# Edits to a nanobody directed at a Haloferax Tat pathway signal protein

The target was a Tat pathway signal protein from Haloferax. Its site consisted mainly of strands and loops, where aromatic and aliphatic side chains lay among acidic residues and arginines. All structures and binding outcomes described here were computed, not measured.

Target sequence: MNRRHFLASTGAIATTAIAGCSALSNFGKKLNVTIINRDQERRFVWLELLRKNADELDEATVFDGEIQIPAASDTEASVVKRDDIAESRPYVVRIDILNVRRRIAPYHFYPDCVGEDGPEERLYIDISTADDGRTHVDFNQNGC

Starting nanobody (VHH): EVQLVESGGGLVQAGGSLRLSCVASGITSGLDFMAWYRQPPGNERDWVATIKGRRTPYADSVKGRFTVSRDNAKNTLYLQMNSLEPEDTATYYCWDNDREIWGQGTLVTVSS

Numbering runs sequentially along each chain and follows no antibody scheme. In the starting model, binder F33, T50 and P57 rested against target W46, while binder Y37, W95 and W102 met target L98. Binder K52, R54 and R55 formed salt bridges with target E48, D58 and D64, respectively. Each trial was compared with the parent sequence, the best design up to that point.

Trial 1. The G53N+R54T+N97W variant, set against the starting design, was predicted to be a far stronger binder. In CDR3, N97 had only grazed target D96, whereas W97 packed against target W46, D96, I97 and L98. In CDR2, T54 gave up the salt bridge to target D58, and position 53 had no stable contact before or after. Burial of the large indole ring plausibly drove the gain, although no edit was tested alone. All three were carried forward.

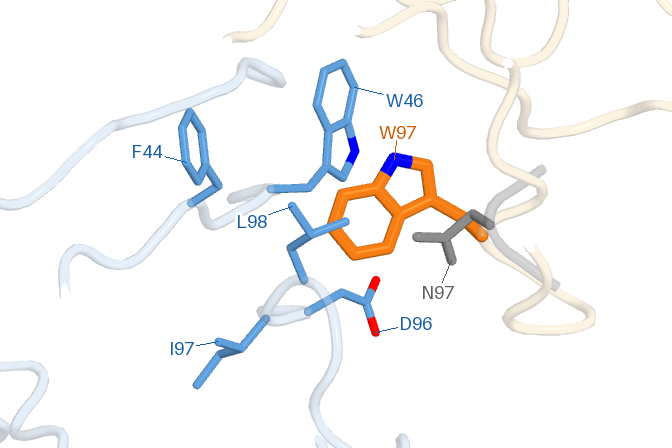
N97W is shown with target F44, W46, D96, I97 and L98, with the old side chain in gray, the new one in orange and target residues in blue. These views use one predicted model apiece and draw its polar contacts as dashes; the description keeps to bonds found in a majority of the models.

Trial 2. There was reason to expect that E100K made binding stronger. In the parent sequence, this CDR3 glutamate lay against target R101. The lysine formed a salt bridge with target D96 and a hydrogen bond to the backbone of target V100, while its own backbone bonded to target R101. A positive charge able to reach the aspartate appeared to suit this spot despite the nearby arginines. The edit was kept.

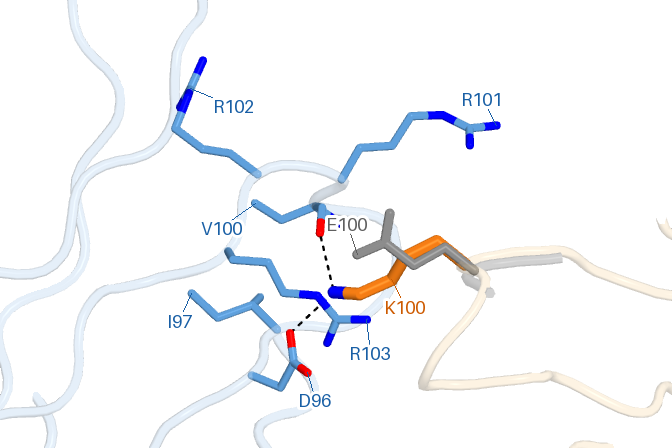
E100K is shown with target D96, V100, R101 and their neighbors.

Trial 3. On this prediction, R55Y would make binding far weaker. The CDR2 arginine had leaned on target D64 and formed a salt bridge with it. The tyrosine met target W46 instead, and the binder adopted a different pose, suggesting that the charge pair had helped to orient the loop. The edit was dropped.

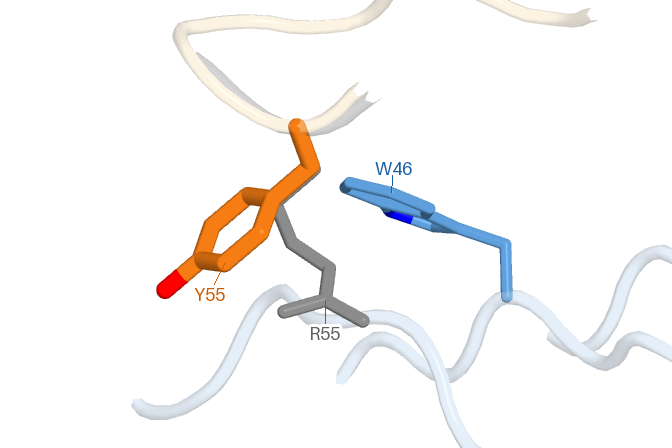
R55Y is shown beside target W46, with the old binder laid onto the variant's pose.

Trial 4. Under K52I+W97N+K100N, the predicted affinity moved sharply downward. The edits removed the side chains that formed salt bridges to target E48 and D96, along with the indole lying against target W46 and L98. The variant could not be placed reliably on the target, so its contacts were unknown, and the loss could not be divided among the edits. The parent sequence was retained.

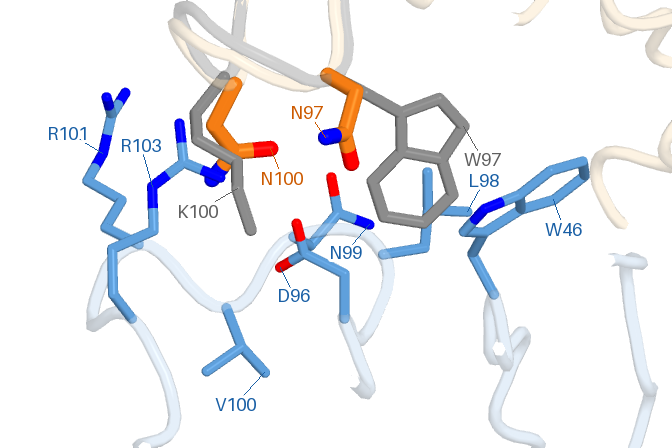
W97N+K100N is shown on the earlier design's pose, near target W46, D96, L98, V100 and R101.

Trial 5. The computed binding verdict on F33Q+N53H+T54N was a worsening. In CDR1, Q33 lost the phenylalanine's contact with target W46. H53 hydrogen-bonded to target E48 and packed against target L57, which N53 had only brushed, while N54 lost a hydrogen bond that T54 made to target D58 in the parent model. Binder Y37 and W47 also left target F44. The new contacts apparently did not offset these losses, and the edits were discarded.

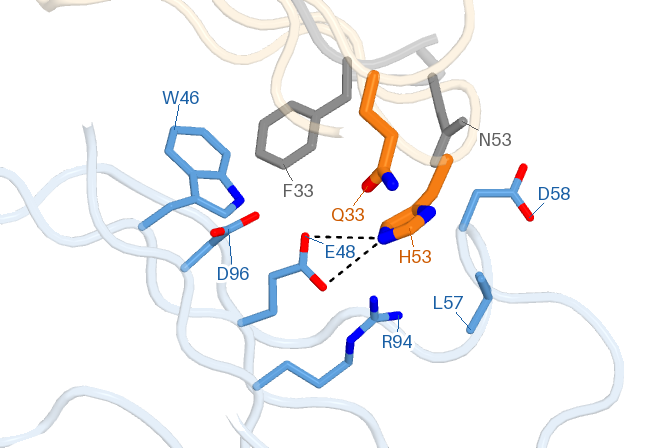
F33Q+N53H is shown with target W46, E48, L57, D58, R94 and D96.

Trial 6. The N53D variant, set against the parent sequence, was modelled as a roughly equivalent binder. N53 had made only glancing contact with target L57 and D58, and D53 made no lasting contact. The hydrogen bond from binder T54 to target D58 also disappeared, suggesting that this edge of the interface contributed little. N53 was retained.

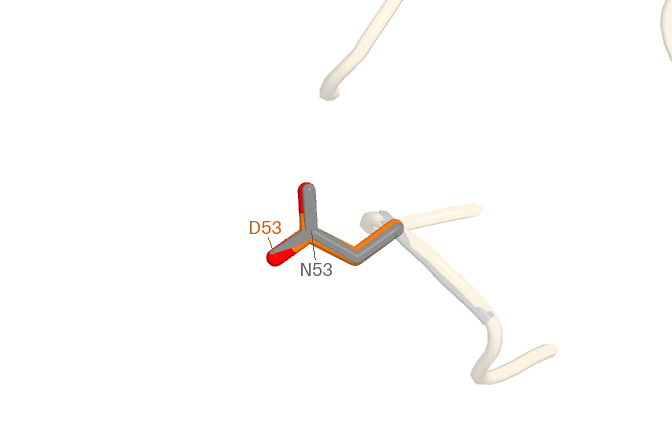
N53D is shown with the old binder laid onto the variant's pose and no target residue near enough to draw.

Trial 7. There was reason to expect that K52A made binding weaker. The alanine still touched target W46 but could not replace the lysine's salt bridge to target E48. Binder T54 also traded its hydrogen bond to target D58 for simple packing. The missing charge pair was the likeliest cause, and K52 stayed.

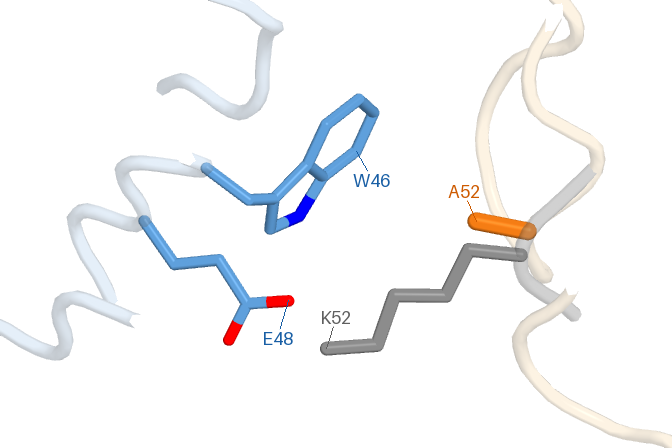
K52A is shown with target W46 and E48.

Trial 8. On this prediction, P57Y would make binding stronger. The CDR2 proline had contacted only target W46. The tyrosine kept that contact and also packed against and hydrogen-bonded to target D64, with which binder K52 gained a second salt bridge. A ring tipped with a hydroxyl seemed well matched to this aromatic and acidic pair, even though hydrogen bonds to target E66 and D58 were lost elsewhere. The edit was carried forward.

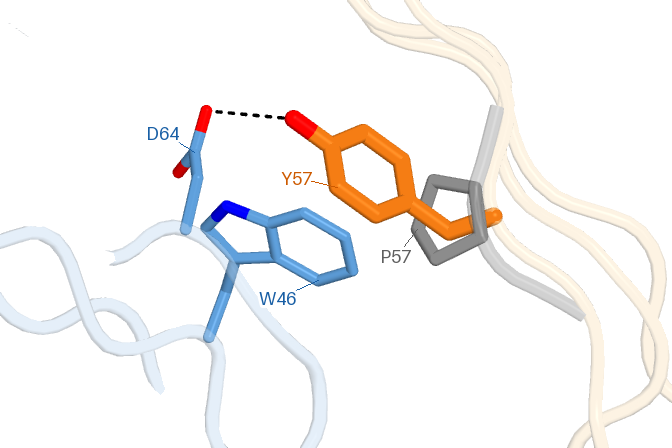
P57Y is shown with target W46 and D64.

Trial 9. Under F33R+T56L+D98Y, the modelled affinity moved downward. R33 stayed against target W46 and added salt bridges to target E48 and D96. Binder position 56 had no stable contact in either form, and Y98 in CDR3 lost the aspartate's faint contact with target R103. These contacts did not explain the decline. The parent sequence stood.

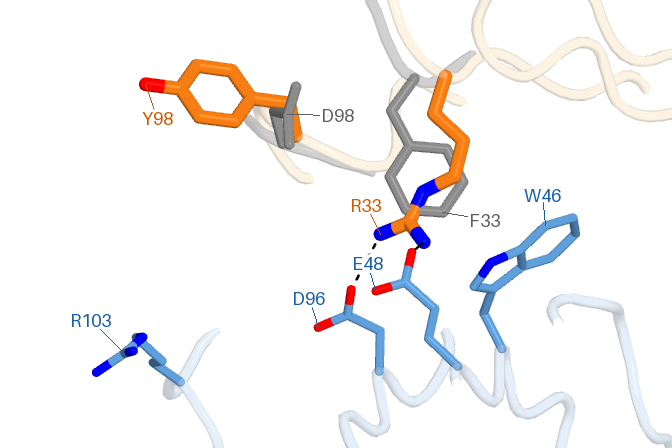
F33R+D98Y is shown with target W46, E48, D96 and R103.

Trial 10. For F33R+K52G+D98Y, the computed verdict was much worse binding. R33 again paired with target E48 and D96, and Y98 again found no partner. G52 lost all of the lysine's contacts with target W46, E48 and D64. The arginine apparently could not stand in for that lysine, even with new hydrogen bonds elsewhere to target E66. None of the edits was kept.

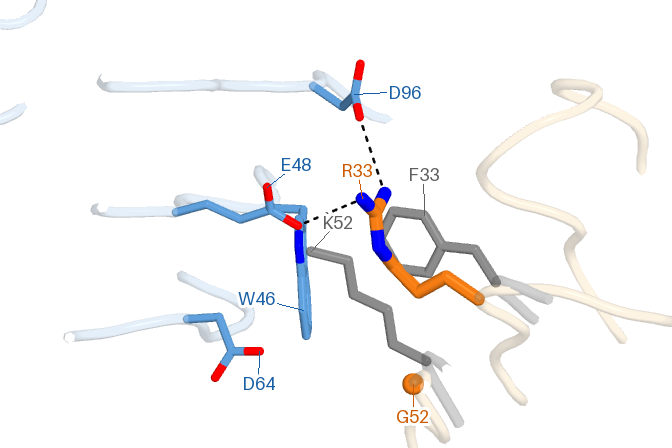
F33R+K52G is shown with target W46, E48, D64 and D96.

Trial 11. The K52G variant, set against the parent sequence, was predicted to be a far weaker binder. Without the side chain that lay on target W46 and bridged target E48 and D64, no reliable bound arrangement emerged. This edit alone was thus enough for a large loss, and it was rejected. Glycine may have cost more than alanine because it removed the remaining packing and loosened the loop, although the two trials had different parent sequences.

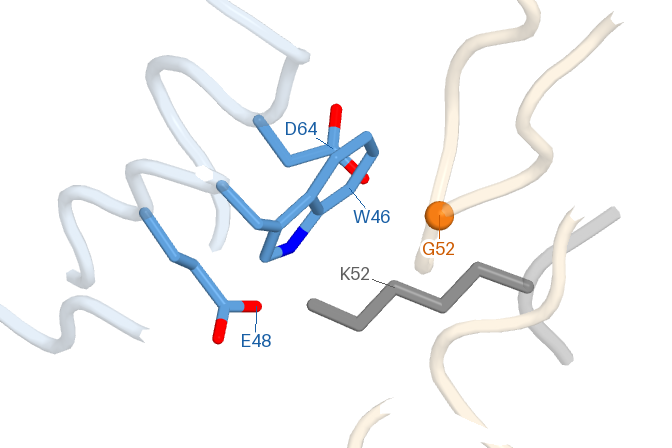
K52G is shown with target W46, E48 and D64.

Trial 12. There was reason to expect that F33T made binding neither appreciably stronger nor weaker. The threonine still packed against target W46, so an aromatic ring seemed unnecessary here. Nearby, the salt bridge to target D64 passed from binder K52 to binder R55. F33 was retained.

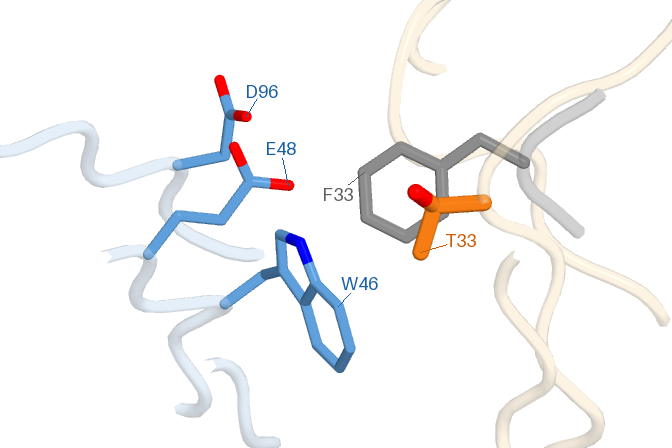
F33T is shown with target W46, E48 and D96.

Trial 13. On this prediction, T50Y would make binding far weaker. Like the CDR2 threonine, the tyrosine lay against target W46, and it also reached target E66. However, binder K52 and Y57 lost their packing on target D64, whose salt bridge again passed to binder R55. The bulky ring may have crowded its neighbors. The edit was dropped.

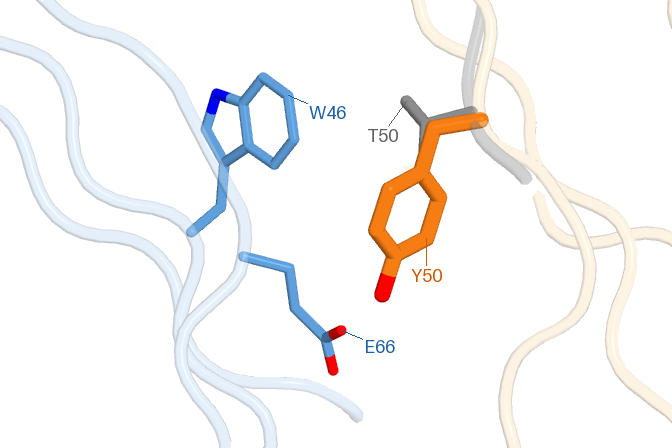
T50Y is shown with target W46 and E66.

Trial 14. Under T50V, the predicted affinity moved downward. Valine kept the contact with target W46, so the contacts offered no explanation. Because valine is close to threonine in size, the hydroxyl may have mattered, perhaps to the binder's own structure. T50 stayed.

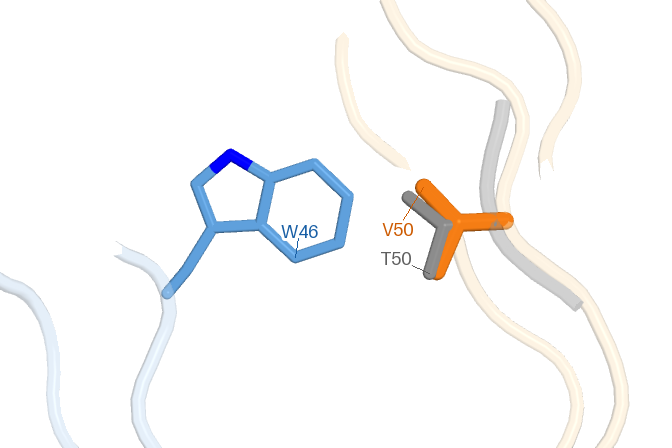
T50V is shown with target W46.

Trial 15. The computed verdict on F33R+D98Y+R99E was worse binding. R33 formed a salt bridge with target D96 but no longer rested on target W46. Binder positions 98 and 99 only skimmed target R103 and R101, respectively, before and after. Lost packing may have contributed, but F33R and D98Y were never tested apart. The edits were discarded.

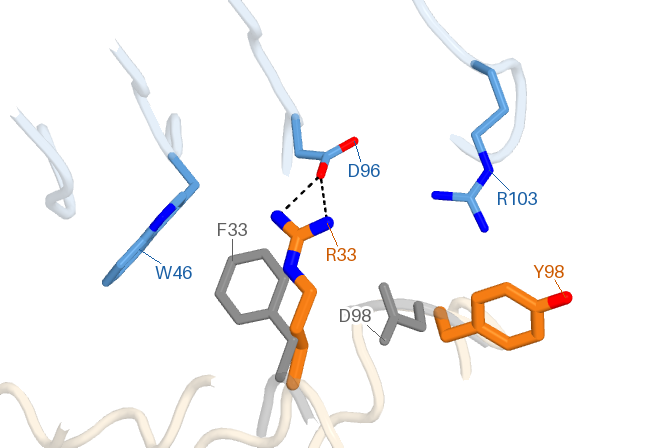
F33R+D98Y is shown with target W46, D96 and R103.

The best design overall came from trial 8 and carried G53N+R54T+P57Y+N97W+E100K. It was predicted to bind far more strongly than the starting design, and its interface was modelled with confidence.

Final sequence: EVQLVESGGGLVQAGGSLRLSCVASGITSGLDFMAWYRQPPGNERDWVATIKNTRTYYADSVKGRFTVSRDNAKNTLYLQMNSLEPEDTATYYCWDWDRKIWGQGTLVTVSS

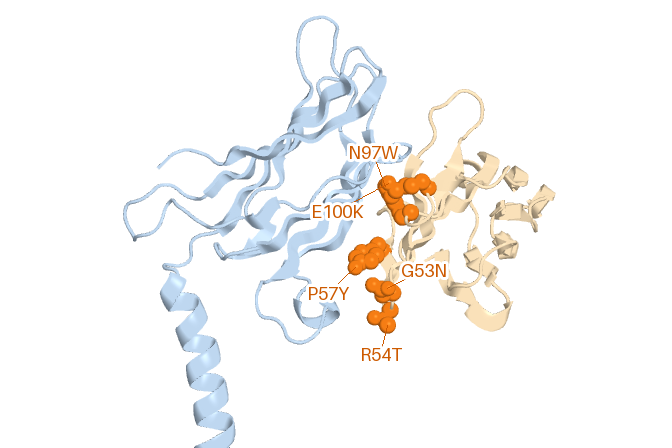
The whole final complex is shown with the target in pale blue, the binder in pale orange and the side chains that differ from the start as orange spheres.

Taken together, the predictions favored a binder that surrounded target W46 and supplied partners for the acidic residues near it. In CDR3, this meant a tryptophan at 97 spanning target W46 and L98, and a lysine at 100 for target D96. In CDR2, it meant a small, hydroxyl-bearing threonine at 50, a lysine at 52 for target E48 and a tyrosine at 57 for target D64, with arginine preferred to tyrosine at 55. Unedited framework residues completed the interface at target R42, F44, E66 and L98. Binder position 33 accepted phenylalanine or threonine, and position 53 asparagine or aspartate. The predictions disfavored removing the lysine at binder position 52, placing a bulky or purely hydrophobic side chain at 50, and every combination containing F33R+D98Y, despite the added salt bridges.